The target is the alpha subunit of the guanine nucleotide-binding protein G(o).

Target sequence: MSGTLLFMMYDVGGQRTERRKWISCFEDVRAVLFVVALSGYDMTLMEDPSVNRLQESMKLFSSICNNVFFRSTSMILFMNKIDLFQDKILHTGRHLRLYVPQFKGVDCDVDLAARFIVAAFVSLNNMPKKLIYHHFTTATDTSNIQVVFQVVMDTIIKENLEAVSLL

Starting minibinder: ETIVFASKRNIKEALKIKEIAEKLLEENKEEREKNGEKPPKFVIIPPDPDDPEFRKKLREFLKDLEEEAEQ

All structures here are computed rather than measured, as is every verdict on whether a mutation helps, hurts or preserves binding.

The first variant puts aspartate in place of the binder's Glu1, glutamine in place of Ser7 and phenylalanine in place of Leu65. Glu1 touches target Gly3, Ser7 has no regular partner, and Leu65, in helix 2, meets target Ile23, Phe69 and Phe70. Bearing these mutations, the binder is predicted to bind far less strongly. No reliable pose emerges, so crowding by the new ring is only a guess.

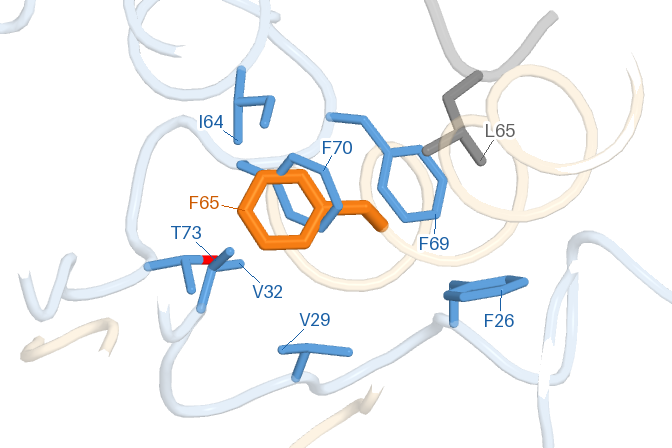
Phenylalanine in place of Leu65, overlaid on the parent's pose near target Ile64, Phe69 and Phe70, with old side chains gray, new ones orange and target residues blue. Here and below, any dashes link polar atoms that lie close in one sampled model; the discussion ignores those that don't recur across predictions.

Next come isoleucine in place of Thr2, whose backbone pairs with target Thr4, and aspartate in place of Pro47, which rests on target Val35 from strand 2. This variant is predicted to enhance affinity and becomes the parent. Ile2 loses the pairing, while Asp47 stays against Val35. Replacing proline frees a backbone NH, which could suit a strand edge, though either mutation may be responsible.

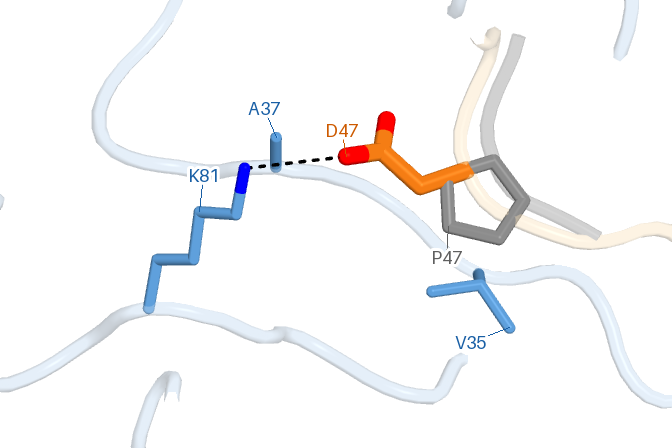
Aspartate in place of Pro47, with target Val35, Ala37 and Lys81.

Valine in place of Ile44, which lies against target Leu33, is paired with aspartate in place of Glu70, which has no lasting contact. With these, predicted binding weakens. Val44 still reaches Leu33 and Asp70 stays free, so the contacts explain little. The shorter valine may fill the space less well.

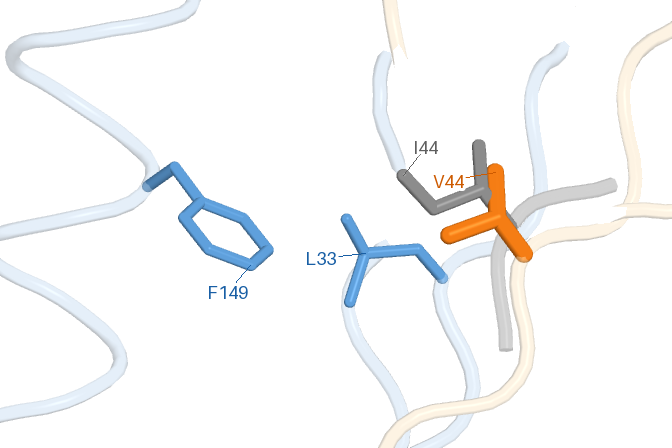
Valine in place of Ile44, with target Leu33 and Phe149.

In helix 2, leucine goes in place of Phe61 and phenylalanine in place of Leu62. Phe61 touches target Phe26, while Leu62 meets target Ser63 and Ile64 and hydrogen-bonds through its backbone to Asn67. Benchmarked against the parent, the variant ranks lower for predicted binding. Leu61 reaches target Trp22 and Phe26, and Phe62 trades Ser63 for Phe70. Both remain hydrophobic, so shape may be the problem.

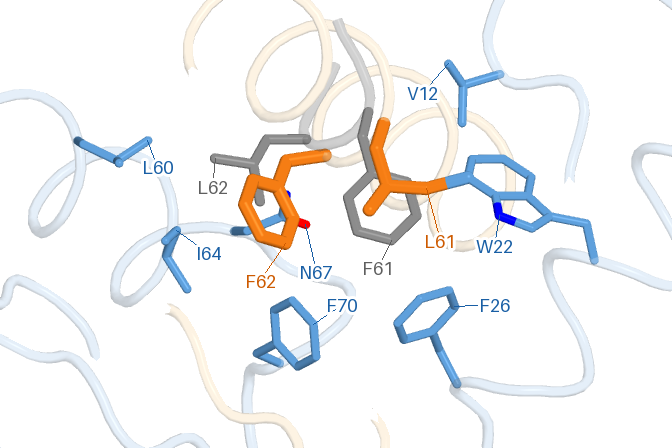
Leucine in place of Phe61 and phenylalanine in place of Leu62, with target Trp22, Phe26, Ile64 and Phe70.

Strand 2 takes arginine in place of Lys41 and leucine in place of Ile44. Lys41 hydrogen-bonds to the backbone of target Cys25, Glu27 and Arg30 and leans on Val29, while Ile44 touches target Leu33. The pair may make the binder less potent, by prediction. Arg41 adds a bond to target Ser24 but leaves Val29, and Leu44 keeps Leu33. That lost packing, or leucine's weaker preference for strands, could account for it.

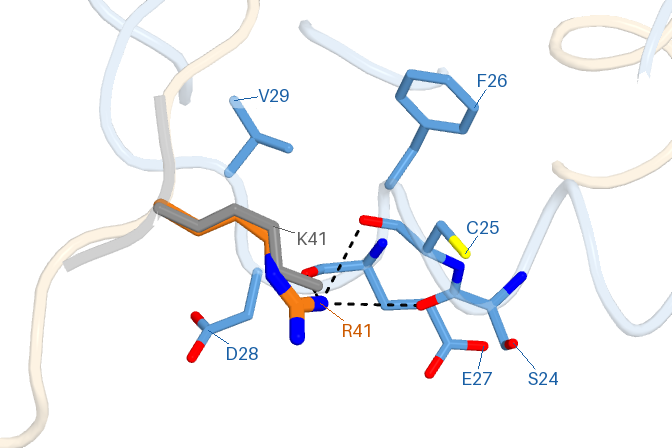
Arginine in place of Lys41, with target Ser24, Cys25, Glu27 and Val29.

Another variant has methionine in place of Phe5 and tyrosine in place of Val43. Phe5, on strand 1, contacts target Phe7 and Phe26. Val43 sits against target Phe26 and Val29, its backbone paired with Ala31 and Leu33. So changed, the binder is expected to bind much less strongly. Tyr43 keeps those contacts and adds target Val32 and Phe70, but Met5 only grazes Phe26. Lost aromatic packing and an oversized tyrosine are both plausible causes.

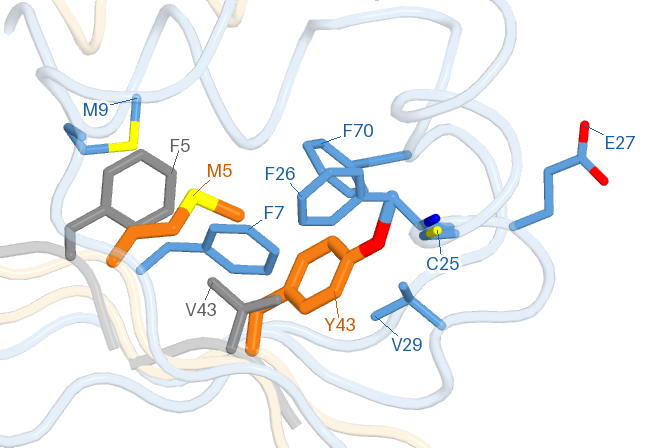
Methionine in place of Phe5 and tyrosine in place of Val43, with target Phe7, Phe26, Val29 and Phe70.

Aspartate in place of the uninvolved Ser7 comes with phenylalanine in place of Leu24 and tyrosine in place of Phe61. Leu24, in helix 1, touches target Phe149, and Phe61 touches target Phe26. The combination is modelled as affinity-lowering. The pose shifts: Phe24 extends to target Gln150 and Met153, Asp7 brushes target Tyr10, and Tyr61 leaves Phe26 for Tyr10. The binder's Val43 also loses Phe26, suggesting that this hydrophobic cluster has loosened.

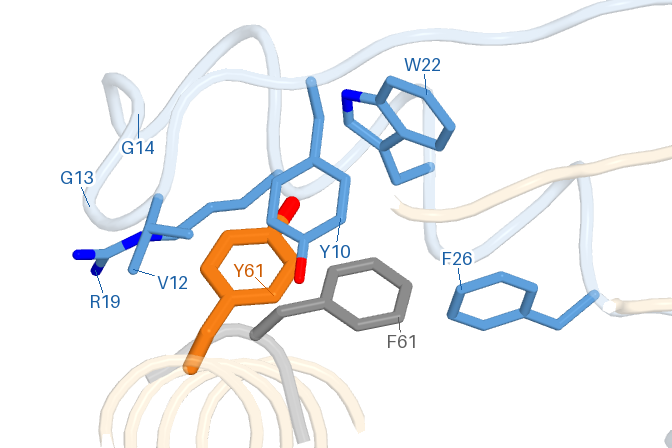
Tyrosine in place of Phe61, with target Tyr10, Trp22 and Phe26.

Leucine in place of Lys8, which has no stable partner, accompanies leucine in place of Val43 and tryptophan in place of Ile44. These strand residues cover target Phe26 and Val29, and Leu33, respectively. With all three, computed binding weakens sharply. No dependable pose is found, but larger side chains might prevent the binder and target strands from pairing.

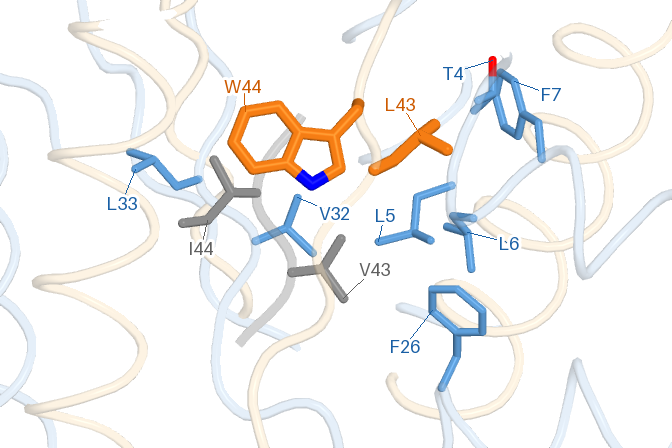
Leucine in place of Val43 and tryptophan in place of Ile44, overlaid on the parent's pose near target Phe26, Val32 and Leu33.

Threonine in place of the same Lys8 is tried with proline in place of Glu68, which forms a salt bridge with target Arg20 and touches Ile23. Against the parent, this variant ranks lower in predicted binding. Thr8 finds target Tyr10, but Pro68 loses the bridge, and the binder's Ala69 leaves target Val68 and Phe69. Proline probably disturbs the end of helix 2.

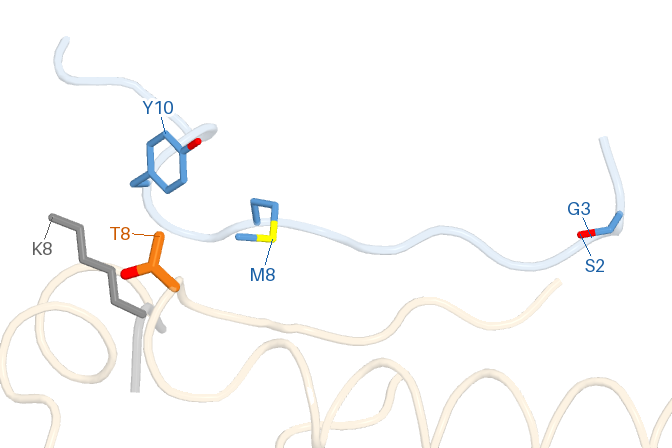
Threonine in place of Lys8, with target Met8 and Tyr10.

Now take threonine in place of Ile3, which touches target Cys25 and Phe26, and alanine in place of Leu65, which touches target Ile23, Phe69 and Phe70. The predictions suggest a more potent binder, and both mutations carry forward. Thr3 keeps only Phe26 and Ala65 only Phe69, while the binder's Arg55 gains a salt bridge to target Glu56. Smaller side chains may let the binder settle better, which would fit the earlier result with phenylalanine at 65, though neither mutation is tested alone.

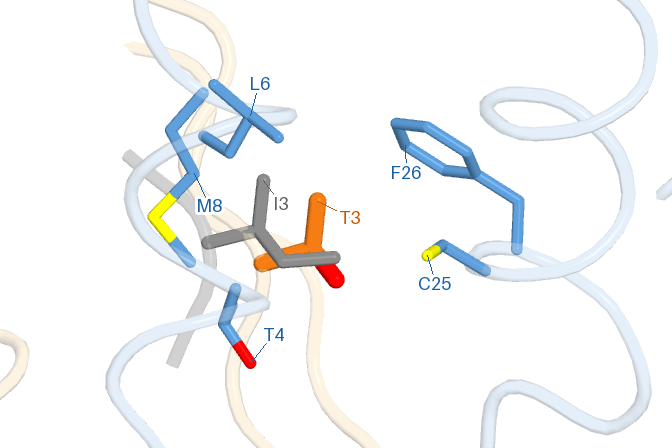
Threonine in place of Ile3, with target Cys25 and Phe26.

Leucine in place of Phe5, now against target Trp22, is combined with arginine in place of Leu24, against target Phe149 and Gln150. Carrying both, the binder is predicted to bind far less strongly. Leu5 touches target Phe26, and Arg24 keeps Phe149 and hydrogen-bonds to Gln150, but the binder's Ile20 loses target Thr142 and Gln146. As with methionine, position 5 may miss its ring, although arginine could contribute.

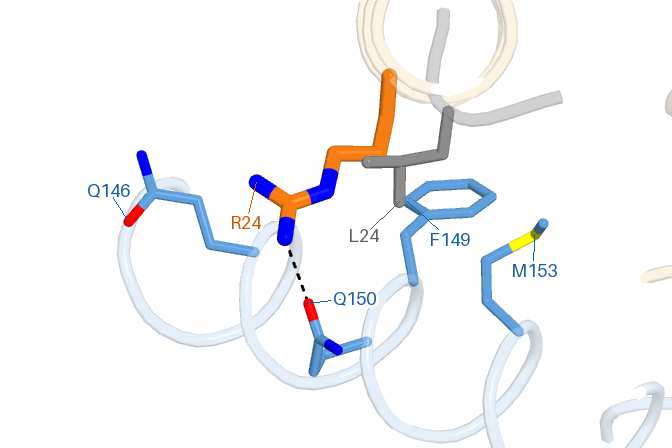
Arginine in place of Leu24, with target Gln146, Phe149 and Gln150.

The following variant has isoleucine in place of Glu37, arginine in place of Lys57 and lysine in place of Asp64. Glu37 is a loop residue with no steady partner, Lys57 touches target Tyr10, and Asp64 forms a salt bridge with target Arg19. It is computed to enhance affinity and takes over as parent. Ile37 settles against target Ile157 and Asn160, Arg57 has no regular contact, and Lys64 gives up the bridge to lie along target Ile23. Added nonpolar contact may explain the gain, but the credit cannot be divided.

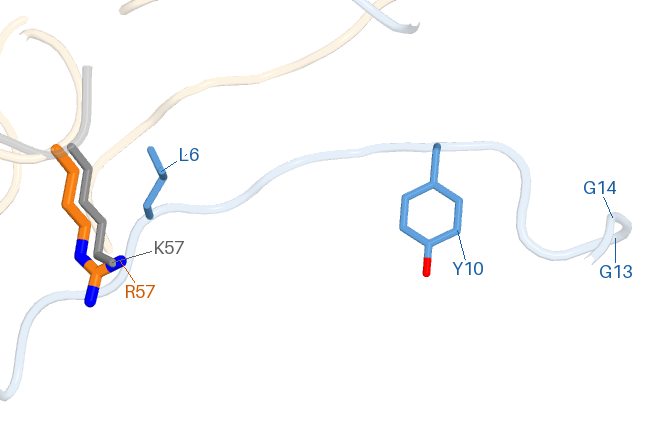
Arginine in place of Lys57, with target Tyr10, Gly13 and Gly14.

Arginine in place of Leu24, which now meets target Gln146 and Phe149, is joined by arginine in place of the noncontacting Lys56. With this pair, modelled binding weakens. Arg56 stays free, while Arg24 leaves both partners for a salt bridge with target Asp154. The pose shifts and the binder's Ile20 loses target Thr142 and Ile145, so the bridge may not repay the lost packing.

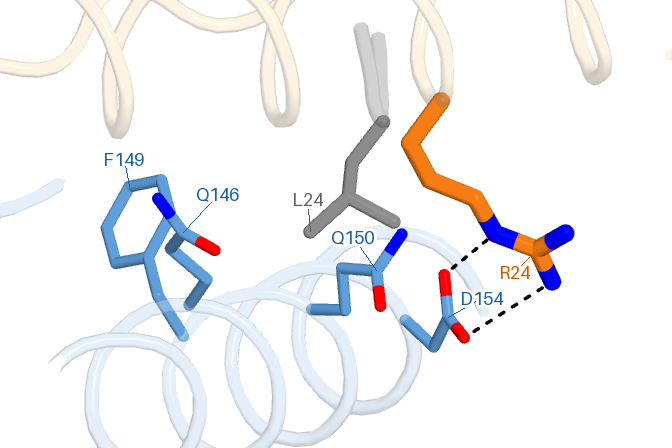
Arginine in place of Leu24, with target Gln146, Phe149 and Asp154.

Arginine in place of Leu24 is also paired with leucine in place of Ile17, which touches target Leu33 and Ile145. Here the variant ranks about level with the parent for predicted binding, and the parent stays. Arg24 again bridges to target Asp154, and Leu17 takes up target Gln146 and Phe149, the residues Leu24 had covered. That may be why arginine is tolerated in this setting.

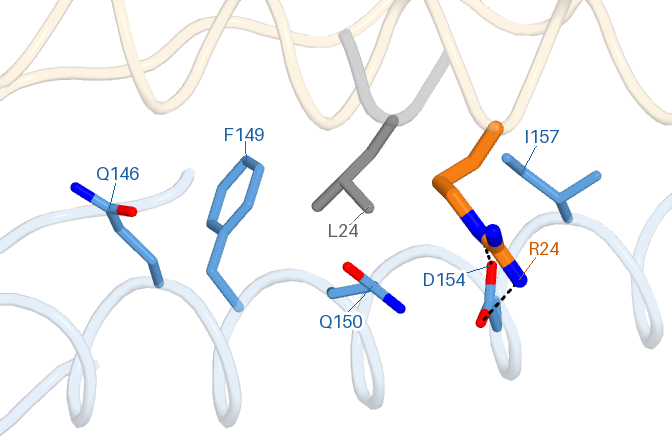
Arginine in place of Leu24, with target Phe149, Gln150 and Asp154.

Elsewhere in helix 1, methionine goes in place of Lys16 and tyrosine in place of Lys18, neither of which steadily touches the target. These may leave the binder far less potent, according to the prediction. Met16 reaches target Thr142 and Tyr18 target Leu5, while the binder's Ile17 loses target Ile145 and its Phe42 loses target Phe149. The contacts do not readily explain so large a drop.

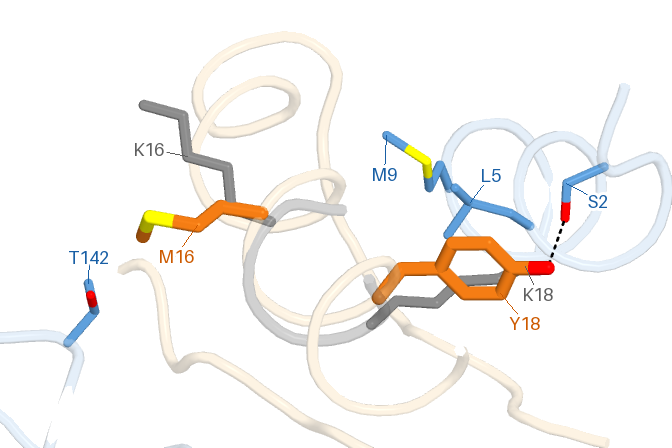
Methionine in place of Lys16 and tyrosine in place of Lys18, with target Leu5 and Thr142.

Proline in place of Ile45 comes with glutamine in place of Pro49. Ile45 lies against target Val32 and Phe34 and pairs its backbone with Leu33 and Val35, while Pro49 touches target Arg53. Thus mutated, the binder is expected to bind much less strongly. No credible pose results. Proline lacks the NH needed for strand pairing, a likely cause.

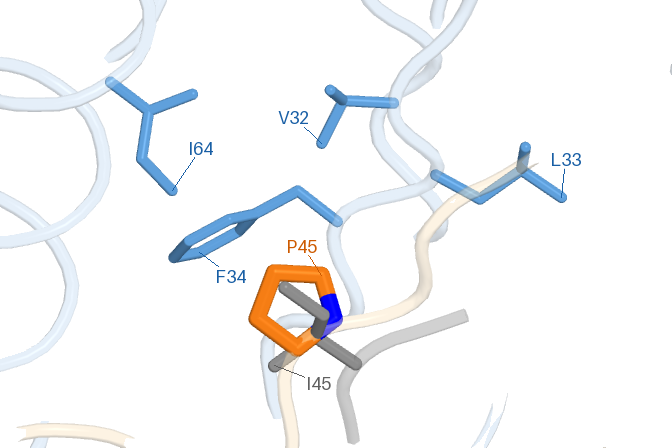
Proline in place of Ile45, with target Val32, Leu33 and Phe34.

Tyrosine in place of the free Lys18 returns, with threonine in place of Ile20 and glycine in place of Lys41. Ile20 covers target Thr142, Ile145 and Gln146, and Lys41 engages target Ser24, Glu27, Val29 and Arg30. This variant is predicted to be strongly affinity-lowering. Tyr18 finds no regular partner, Thr20 keeps only Gln146, and Gly41 makes only backbone bonds, to target Arg30 and Ala31. The lost side-chain contacts probably matter, though tyrosine at 18 also featured in an earlier large drop.

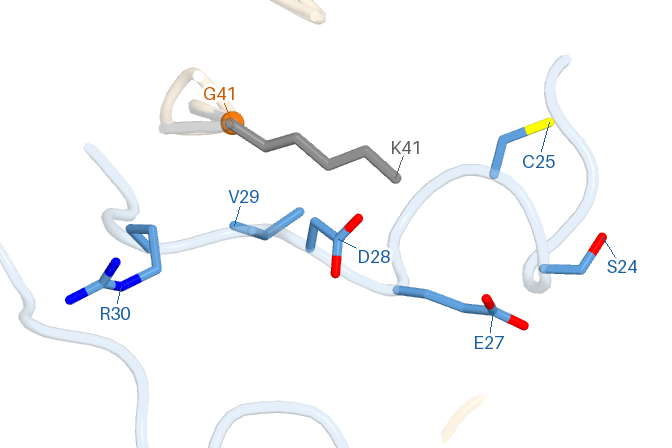
Glycine in place of Lys41, with target Ser24, Glu27, Val29 and Arg30.

Glutamine in place of Ile45, the strand residue on target Val32 and Phe34, is tried with proline in place of Leu62, which meets target Ser63, Ile64 and Asn67. With both, predicted binding weakens greatly. There is no trustworthy pose to inspect. A polar group among hydrophobic residues and a proline within helix 2 could each be enough.

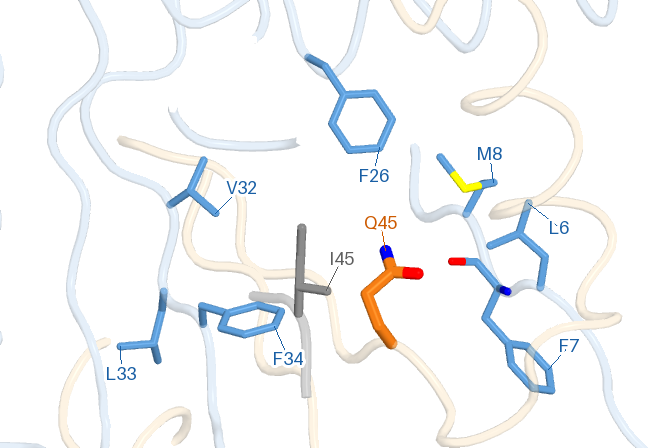
Glutamine in place of Ile45, overlaid on the parent's pose near target Phe26, Val32 and Phe34.

The best design overall keeps Ile2, Thr3, Ile37, Asp47, Arg57, Lys64 and Ala65, and is predicted to bind far better than the start.

Final sequence: EITVFASKRNIKEALKIKEIAEKLLEENKEEREKNGIKPPKFVIIPDDPDDPEFRKRLREFLKKAEEEAEQ

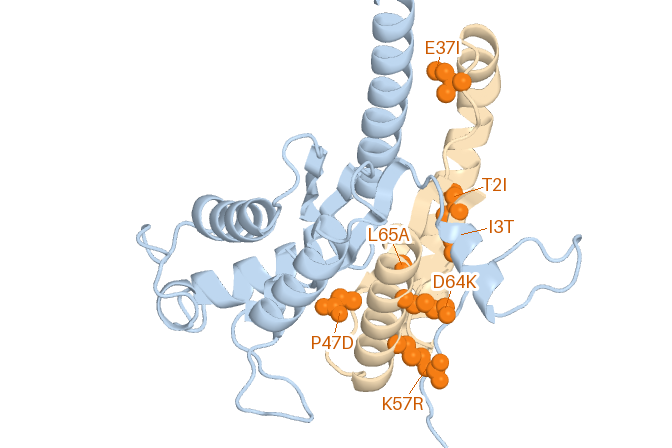
The whole final complex, with the target pale blue, the binder pale orange and the side chains that differ from the start as orange spheres.

Since mutations always came in groups, preferences at single positions are inferences. The predictions favor a binder strand paired with target Arg30 through Val35, carrying lysine at 41, beta-branched hydrophobics at Val43, Ile44 and Ile45, and aspartate at 47, which in the final model hydrogen-bonds to target Val35 and Ser57.

Around target Phe26, they favor the binder's Phe5 and Phe61, with a small residue at 65 facing target Phe69 and leucine at 62 against target Ile64. Along the target helix from Thr142 to Asn160, they favor nonpolar side chains at binder positions 17, 20, 24 and 37. The binder's Asp50 adds a salt bridge to target Arg53, as do its Arg55 and Arg59 to target Glu56.

The predictions argue against proline at binder positions 45, 62 and 68, extra bulk at 43, 44 and 65, tyrosine at 18, and trading hydrophobic packing for a salt bridge unless a neighbor covers the vacated surface.